Designing a minibinder against a bacterial N-acetyltransferase

A tryptophan on a helix is the most distinctive residue of this site on the target, 30S ribosomal protein S5 alanine N-acetyltransferase from an Oceanospirillaceae bacterium. All structures here are modelled, so every effect on binding is a prediction rather than a measurement.

Target sequence: MLPKPDFHTRHGHIRLIVASDAAELLDYYWRNRTHLAPWEPAPAPDFYKQQNMLDRILEAEGEFHAGKQIKLGVFNTNNKLLASIDFSQIVWGPMQACFLGYSIDAQHQGKGLMQEFLEPCIGFVFQKIGLHRIQASYMTNNQRSGKLLEKLGFEKEGIAKQYLKIGGQWHDHVLTAKISSYSTPNQ

Starting binder, 63 residues: MDEDLERMSKEELIELVVELYGSDPRYPDADNDPEARAEARAALADNSKDDLRFLIRAYLARQ

In silico complex, binder last:
């Protein structure tokens, strides 16, 4: 059973997204859809519905209990969702790795906040969860994500050609990873 | 409970979502571009009235 994340940074409370957050998650995705669209695959036609948000949260809860996903939200003091952080496709055994996805509210871009939020999450995954490797990818022209991942200590490992279909076109992505500097107990 | 939301048609609810988010300078869709608003309406076309009310209430609760 994974340890439950719950911690604070200067500007946010970071915790699992739970079923009672469904309205805030829907509002977050709706208000940010335009600024995120160039960088993410198009959502399914039923994405912006209450039941879809609830279903996604309940699925993430089950995946957390199975040790396969950690879906986090960053909330301000008014319980507004500022950022979404997802450690997904957790694989154990000889690999001990996952993928990192993230997004931040349009009003909070360019202020160093995503780095502030991601640093303790990455530390938690390495120290408390015990993974060895975190993988993240970004579109080759997404300079903001590239600079952020570099500042967080991710290293480029290659180019995934035509990795994702975004805006009707297949796009190359830079593949990066960060390797734990911590000693992880054998379990 | 917002009595006005319960009385509104689906079309009226869609227009309210589009107006609230489209006229709010804090959000990326805040402009009067008819094309951007048409795209927003299309994205909401398959939502039920309950889905639309849920989104509107989420918006208003965080004001």
């Amino acid at each position: 059973m994974l340890p439950k994340p719950d911690f604070h940074t200067r500007h946010g409370h970071i915790r699992l997204i739970v079923a009672s957050d469904a309205a805030e998650l829907l509002d977050y995705y709706w208000r940010n859809r335009t600024h995120l669209a160039p960088w993410e695959p198009a959502p399914a036609p039923d994405f912006y519905k209450q039941q879809n948000m609830l279903d996604r949260i309940l699925e993430a809860e089950g995946e957390f209990h199975a040790g396969k996903q950690i879906k986090l939200g960053v909330f301000n003091t008014n319980n507004k969702l500022l950022a979404s952080i997802d450690f997904s496709q957790i694989v154990w055994g000889p690999m001990q790795a996952c993928f990192l996805g993230y997004s931040i509210d349009a009003q909070h871009q360019g202020k160093g906040l995503m780095q502030e939020f991601l640093e303790p999450c990455i530390g938690f995954v390495f120290q408390k969860i015990g993974l060895h490797r975190i993988q993240a990818s970004y579109m080759t022209n997404n300079q903001r994500s590239g600079k952020l991942l570099e500042k967080l200590g991710f290293e480029k490992e290659g180019i995934a050609k035509q990795y994702l279909k975004i805006g009707g076109q297949w796009h190359d992505h830079v593949l990066t990873a960060k390797i734990s500097s911590y000693s992880t107990p054998n379990q | 409970m917002d009595e006005d939301l319960e009385r509104m048609s689906k079309e009226e609810l869609i227009e309210l979502v589009v107006e609230l988010y489209g006229s709010d300078p804090r959000y990326p869709d805040a402009d009067n571009d008819p094309e951007a608003r048409a795209e927003a309406r299309a994205a909401l076309a398959d939502n039920s009235k309950d889905d639309l009310r849920f989104l509107i209430r989420a918006y208003l609760a965080r004001q």

At the start, binder Val17 and Tyr21 (helix 2), Ala40, Ala43 and Leu44 (helix 4), and Leu55 (helix 5) surround target Trp30. Each trial edits the parent sequence, meaning the best binder so far. Residues belong to the binder unless marked as the target's.

1. Q: What does Leu55Asn do in helix 5? A: It is expected to hurt greatly and is dropped. Leucine rests against target Leu26 and Trp30, whereas the asparagine variant cannot be placed reliably on the target. A polar amide probably makes a poor cover for these hydrophobic side chains.

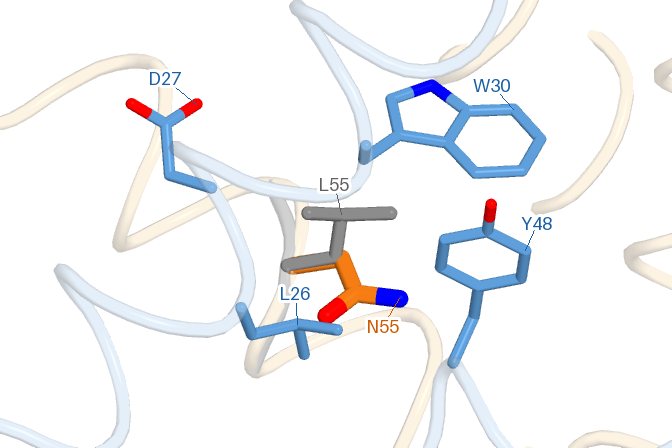
Leu55Asn overlaid on the parent's pose, with the old side chain gray, the new one orange, and target Leu26, Asp27, Trp30 and Tyr48 blue. Throughout, dashed lines are the polar contacts of just the one model drawn; the discussion ignores those that don't recur across predictions.

2. Q: How does Ala43Val fare in helix 4? A: The modelled interface improves, and the edit enters the parent sequence. Alanine touches only target Trp30, while valine also reaches target Tyr48. Its extra methyl groups seem to fill space beside the aromatic rings.

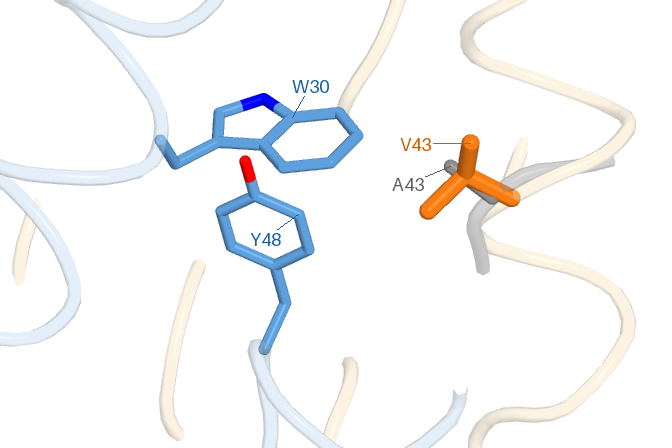
Ala43Val with target Trp30 and Tyr48.

3. Q: What follows from combining Val17Ile, Asp29Arg and Ala58Arg? A: The set is predicted to be very harmful and is discarded. In the parent sequence, Val17 meets target Trp30, Asp29 in helix 3 hydrogen-bonds to target Thr34, and Ala58 in helix 5 touches target Ala23. The variant has no dependable binding position. Crowding or the charge reversal could be responsible, but no edit is isolated.

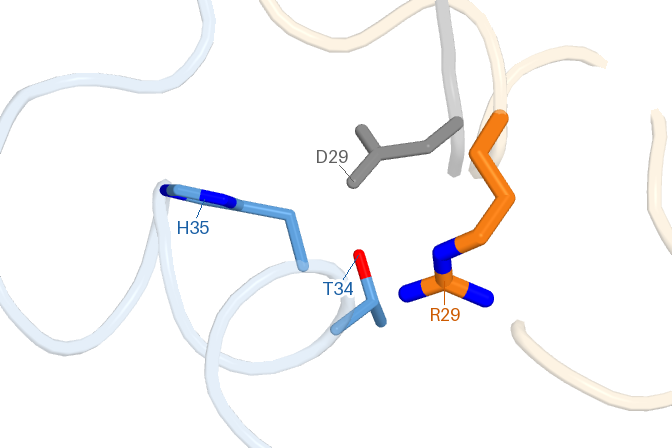
Asp29Arg overlaid on the parent's pose, near target Thr34 and His35.

4. Q: What is the effect of Ala36Gln in helix 4? A: The variant is superior by the score and becomes the parent sequence. Alanine has no lasting contact, and the longer glutamine just grazes target Arg33 and Thr34. An amide may suit this polar edge, though such faint contact explains little.

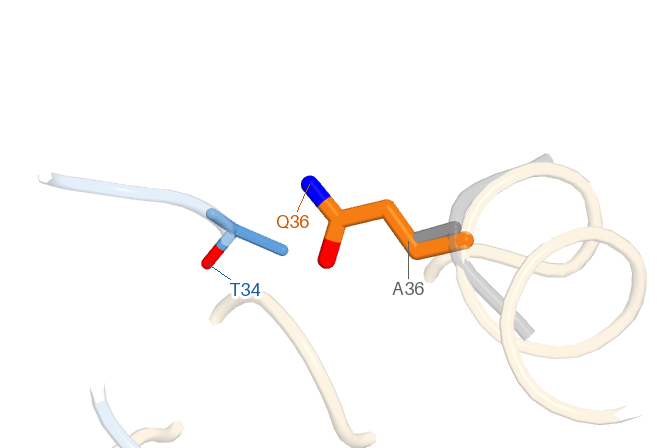
Ala36Gln beside target Thr34.

5. Q: How do Arg26Asn, Ala40Phe and Asp51Thr fare together? A: The modelled interaction gets much weaker, so none is kept. Beforehand, loop residue Arg26 touches target Gln107 near the like-charged target Lys80, and Ala40 lies against target Trp30. Asp51 in helix 5 contacts target Lys49 and hydrogen-bonds to the backbone of target Gln50. Afterwards, no convincing complex forms. Phenylalanine may be too bulky beside the tryptophan, though the other edits could also contribute.

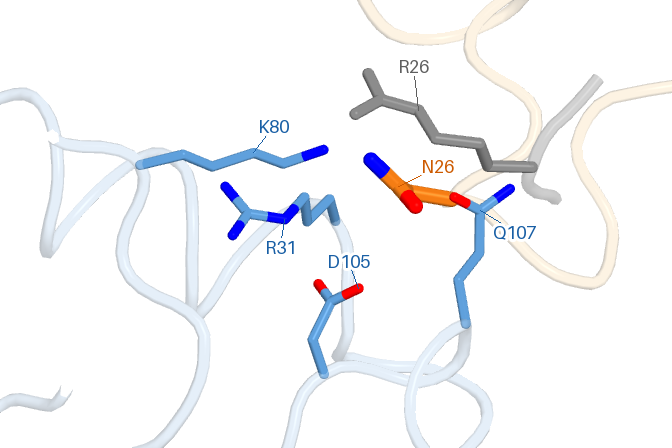
Arg26Asn with target Arg31, Lys80, Asp105 and Gln107.

6. Q: What do the loop edits Tyr27Gln and Asn47Phe do? A: The modelled interface deteriorates, and the parent sequence stays. Like the tyrosine, Gln27 contacts target Arg31, but its hydrogen bond goes to the backbone. Phe47 leans on target Tyr48 without asparagine's hydrogen bond to that residue's backbone. Elsewhere, Arg62 gains contact with target Arg31, while Arg26 leaves target Lys80 and Gln107, and Ala40 leaves target Trp30. Looser packing around the tryptophan may be the cost.

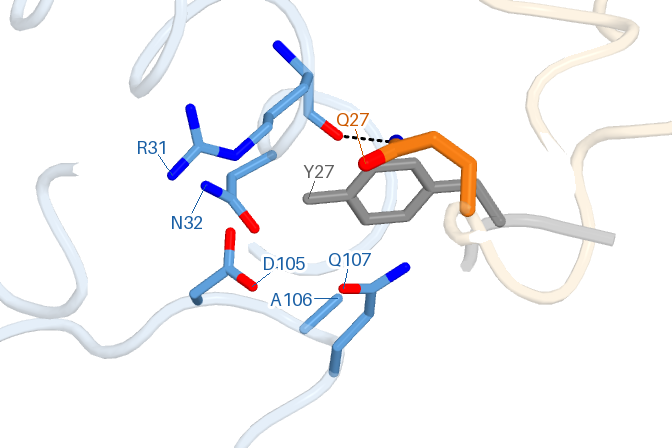
Tyr27Gln with target Arg31, Asn32 and Gln107.

7. Q: What comes of Gln36His, Tyr59Asn and Arg62Asn? A: This variant is far inferior by the score and is set aside. In the parent sequence, Gln36 and Tyr59 only brush the target, but Arg62 in helix 5 forms a salt bridge with target Glu24 and touches target Lys80. The variant's placement is uncertain. Losing that charge pair is a plausible cause, although it is not tested alone.

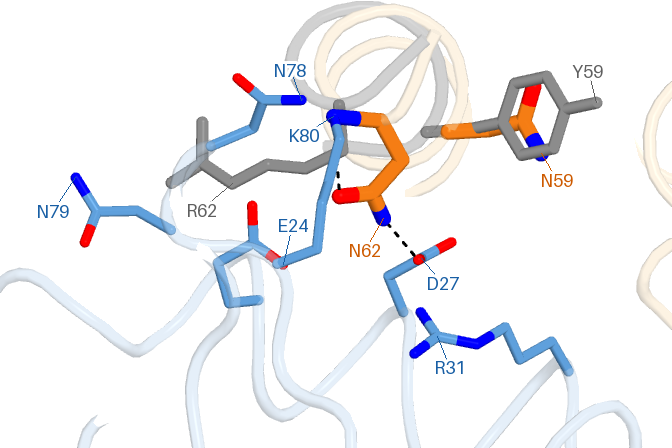
Arg62Asn and Tyr59Asn with target Glu24, Asp27, Arg31 and Lys80.

8. Q: How does the loop edit Ser48Pro fare? A: It is expected to hurt badly and is rejected. Serine has no persistent contact with the target, yet the proline variant finds no reliable placement, so contacts do not explain the result. Proline may distort the loop leading into helix 5.

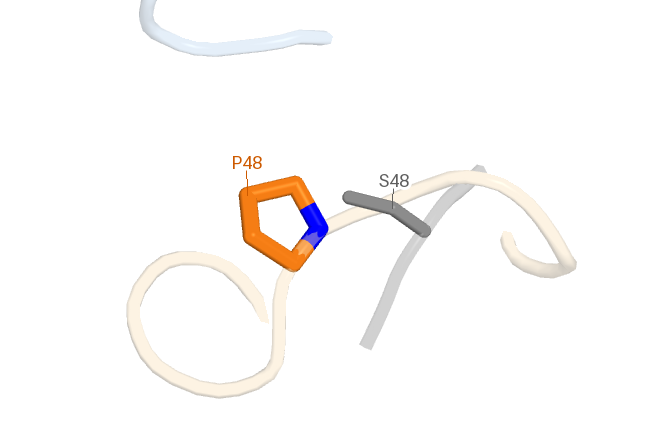
Ser48Pro, with no target residue near enough to draw.

9. Q: What happens with Leu44Phe and Phe54Tyr? A: The modelled interface deteriorates sharply, and both are dropped. Leu44 presses on target Trp30, and Phe54 in helix 5 covers target Ala22, Ala23, Leu26 and Gln50. The variant yields no trustworthy contacts to compare. A larger side chain might crowd the tryptophan, or the new hydroxyl might sit poorly on a mostly nonpolar patch.

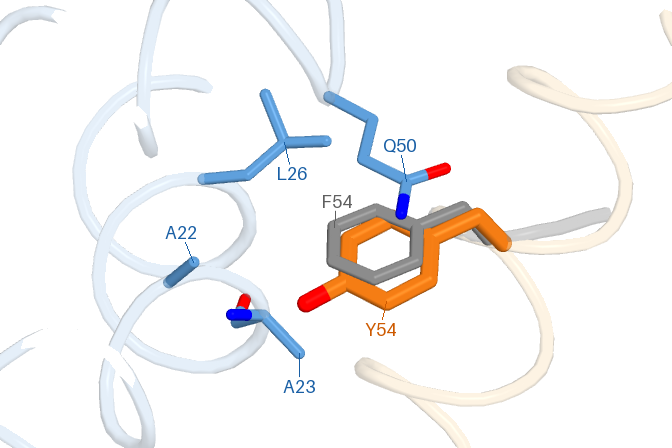
Phe54Tyr overlaid on the parent's pose, near target Ala22, Ala23, Leu26 and Gln50.

10. Q: What is the result of Ala40Gly with Arg62Glu? A: The pair is predicted to be very harmful and is not kept. Ala40 touches target Trp30 and Arg62 pairs with target Glu24, but the variant has no well-defined binding position. Glycine removes a packing methyl and may loosen helix 4, while glutamate may repel the acidic partner. Either could explain the loss.

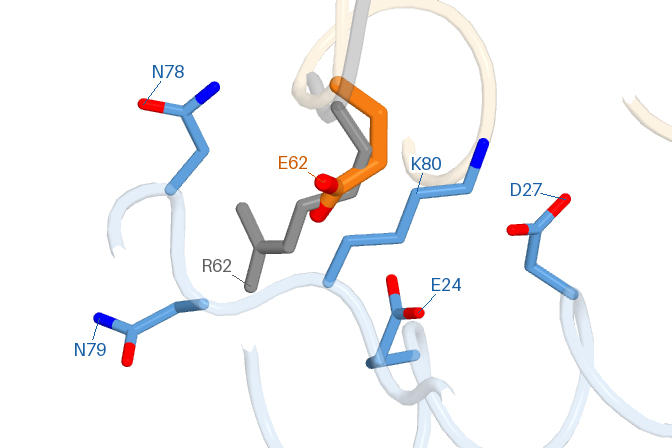
Arg62Glu overlaid on the parent's pose, near target Glu24, Asp27 and Lys80.

11. Q: What do Arg26Lys and Gln36Arg do together? A: They are predicted to be harmless but no real help, so the parent sequence stands. Lys26 keeps the contact with target Gln107 and adds a backbone hydrogen bond to it. Arg36 contacts and hydrogen-bonds to target Thr34, which glutamine only grazes. Extra hydrogen bonds at the edge may be worth little because water competes for them.

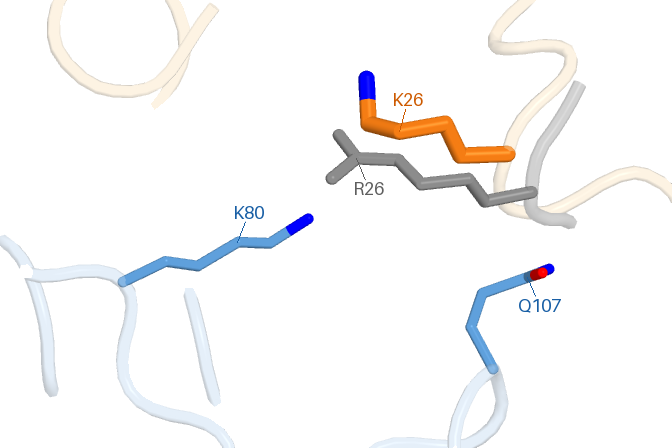
Arg26Lys with target Lys80 and Gln107.

12. Q: How does the set Arg26Asp, Tyr27Asn and Phe54Val fare? A: The modelled interaction gets stronger, and all three are carried forward. Where arginine puts a like charge near target Lys80, Asp26 forms a salt bridge. Asn27 gives up tyrosine's packing against target Arg31 and hydrogen-bonds to its backbone. Val54 retains target Ala23 and Gln50 but loses target Ala22 and Leu26. Meanwhile, Pro28 reaches target Gln107, and Ala58 shifts from target Ala23 to target Asp27. Turning repulsion into attraction is a plausible reason, but no single edit can take the credit.

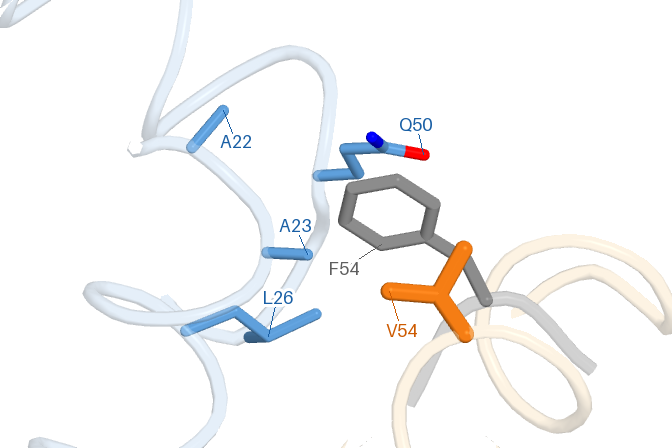
Phe54Val with target Ala22, Ala23, Leu26 and Gln50.

13. Q: What does Asp46Tyr do in helix 4? A: It is inferior by the score and is left behind. The backbone hydrogen bond to target Lys49 survives, and tyrosine adds contact with target Pro45, so the contacts do not account for the decline. Losing a negative charge near the lysine may matter.

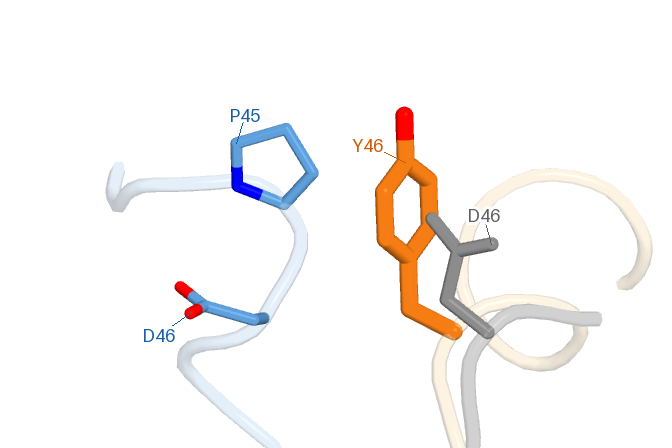
Binder Asp46Tyr with target Pro45 and Asp46.

14. Q: What follows from Glu19Asp with Asn47Val? A: The pair is expected to help and joins the parent sequence. Position 19 in helix 2 has no stable target contact either way. Val47 only skims target Tyr48, giving up asparagine's hydrogen bond to its backbone. Elsewhere, Glu39 gains a salt bridge with target Arg33, Asp46 loses its backbone hydrogen bond to target Lys49, and Arg62 comes near the like charge of target Lys80. The benefit may be indirect, through the new salt bridge.

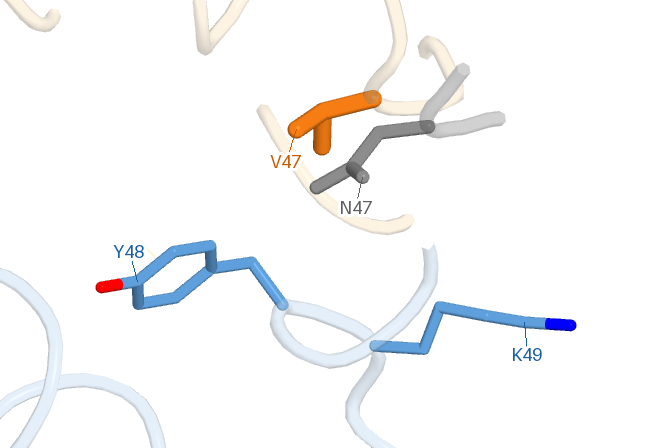
Asn47Val with target Tyr48 and Lys49.

15. Q: What comes of Tyr21Phe, Val43Glu and Ala58Val? A: The modelled interaction gets far weaker, leaving the parent sequence unchanged. Tyr21 hydrogen-bonds to target Asp27 and lies along target Trp30 and Arg31. Val43 meets target Trp30 and Tyr48, and Ala58 touches target Asp27. No credible complex emerges for the variant. The missing hydroxyl, a charge against aromatic rings and added bulk are all possible causes.

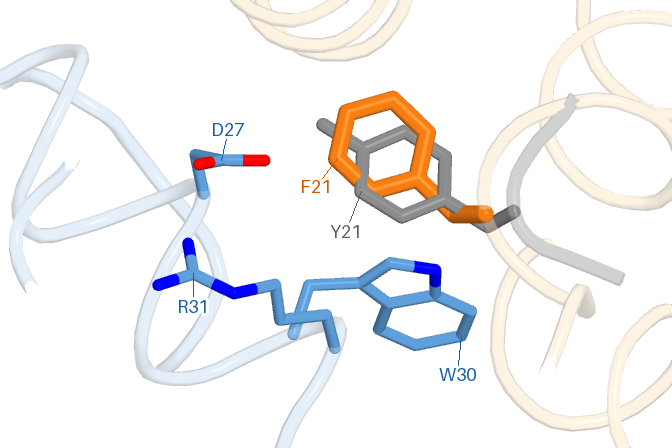
Tyr21Phe overlaid on the parent's pose, near target Asp27, Trp30 and Arg31.

16. Q: How do Glu39Arg, Leu55Phe and Arg62Lys fare? A: They are expected to hurt severely and are discarded. In the parent sequence, Glu39 in helix 4 pairs with target Arg33, Leu55 covers target Leu26 and Trp30, and Arg62 pairs with target Asp27. The variant cannot be positioned with any certainty. Arg39 may repel the target's arginine, phenylalanine may overfill the leucine's space, and lysine may not reproduce arginine's geometry.

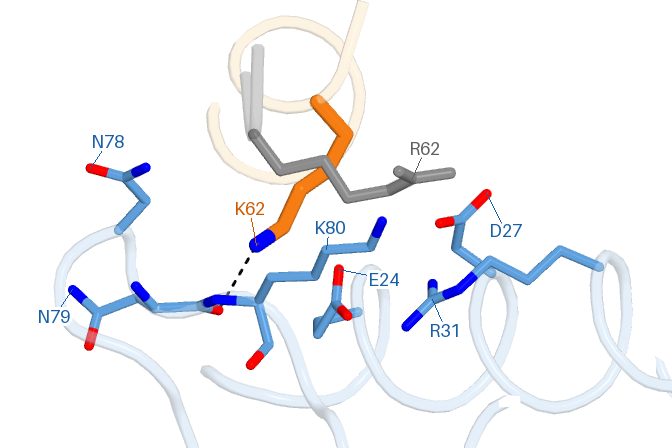
Arg62Lys with target Glu24, Asp27, Arg31 and Lys80.

The best design overall comes from trial 14: MDEDLERMSKEELIELVVDLYGSDPDNPDADNDPEQRAEARAVLADVSKDDLRVLIRAYLARQ

It carries Glu19Asp, Arg26Asp, Tyr27Asn, Ala36Gln, Ala43Val, Asn47Val and Phe54Val. It is far superior to the start by the score, and its interface is predicted with confidence.

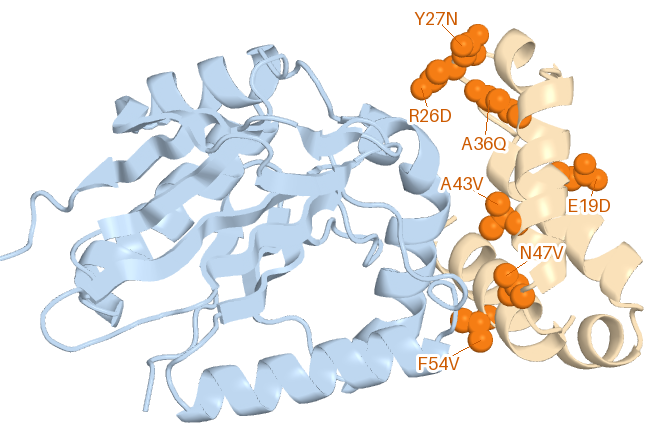
The whole final complex, with the target pale blue, the binder pale orange and side chains that differ from the start as orange spheres.

Above all, the predictions favor a snug, nonpolar cradle for target Trp30, built from Tyr21, a small Ala40, and aliphatic Val43, Leu44 and Leu55. Single edits support valine over alanine at 43 and leucine over asparagine at 55. Nearby, Val54 suffices for target Ala23 and Gln50, and in the final model it also reaches target Leu26.

Around that core, they favor matched polar partners: the Tyr21 hydroxyl and positive Arg62 for target Asp27, with a small Ala58 alongside, negative Glu39 for target Arg33, and Asp51 for target Lys49 and the backbone of target Gln50. The salt bridge from Asp26 is less certain, since it is not among the final contacts.

The predictions disfavor proline at 48, tyrosine at 46 and a polar side chain at 55. On weaker evidence from combined edits, they also argue against new aromatic bulk at 40, 44 or 55, glycine at 40, a charge at 43, and replacing Arg62.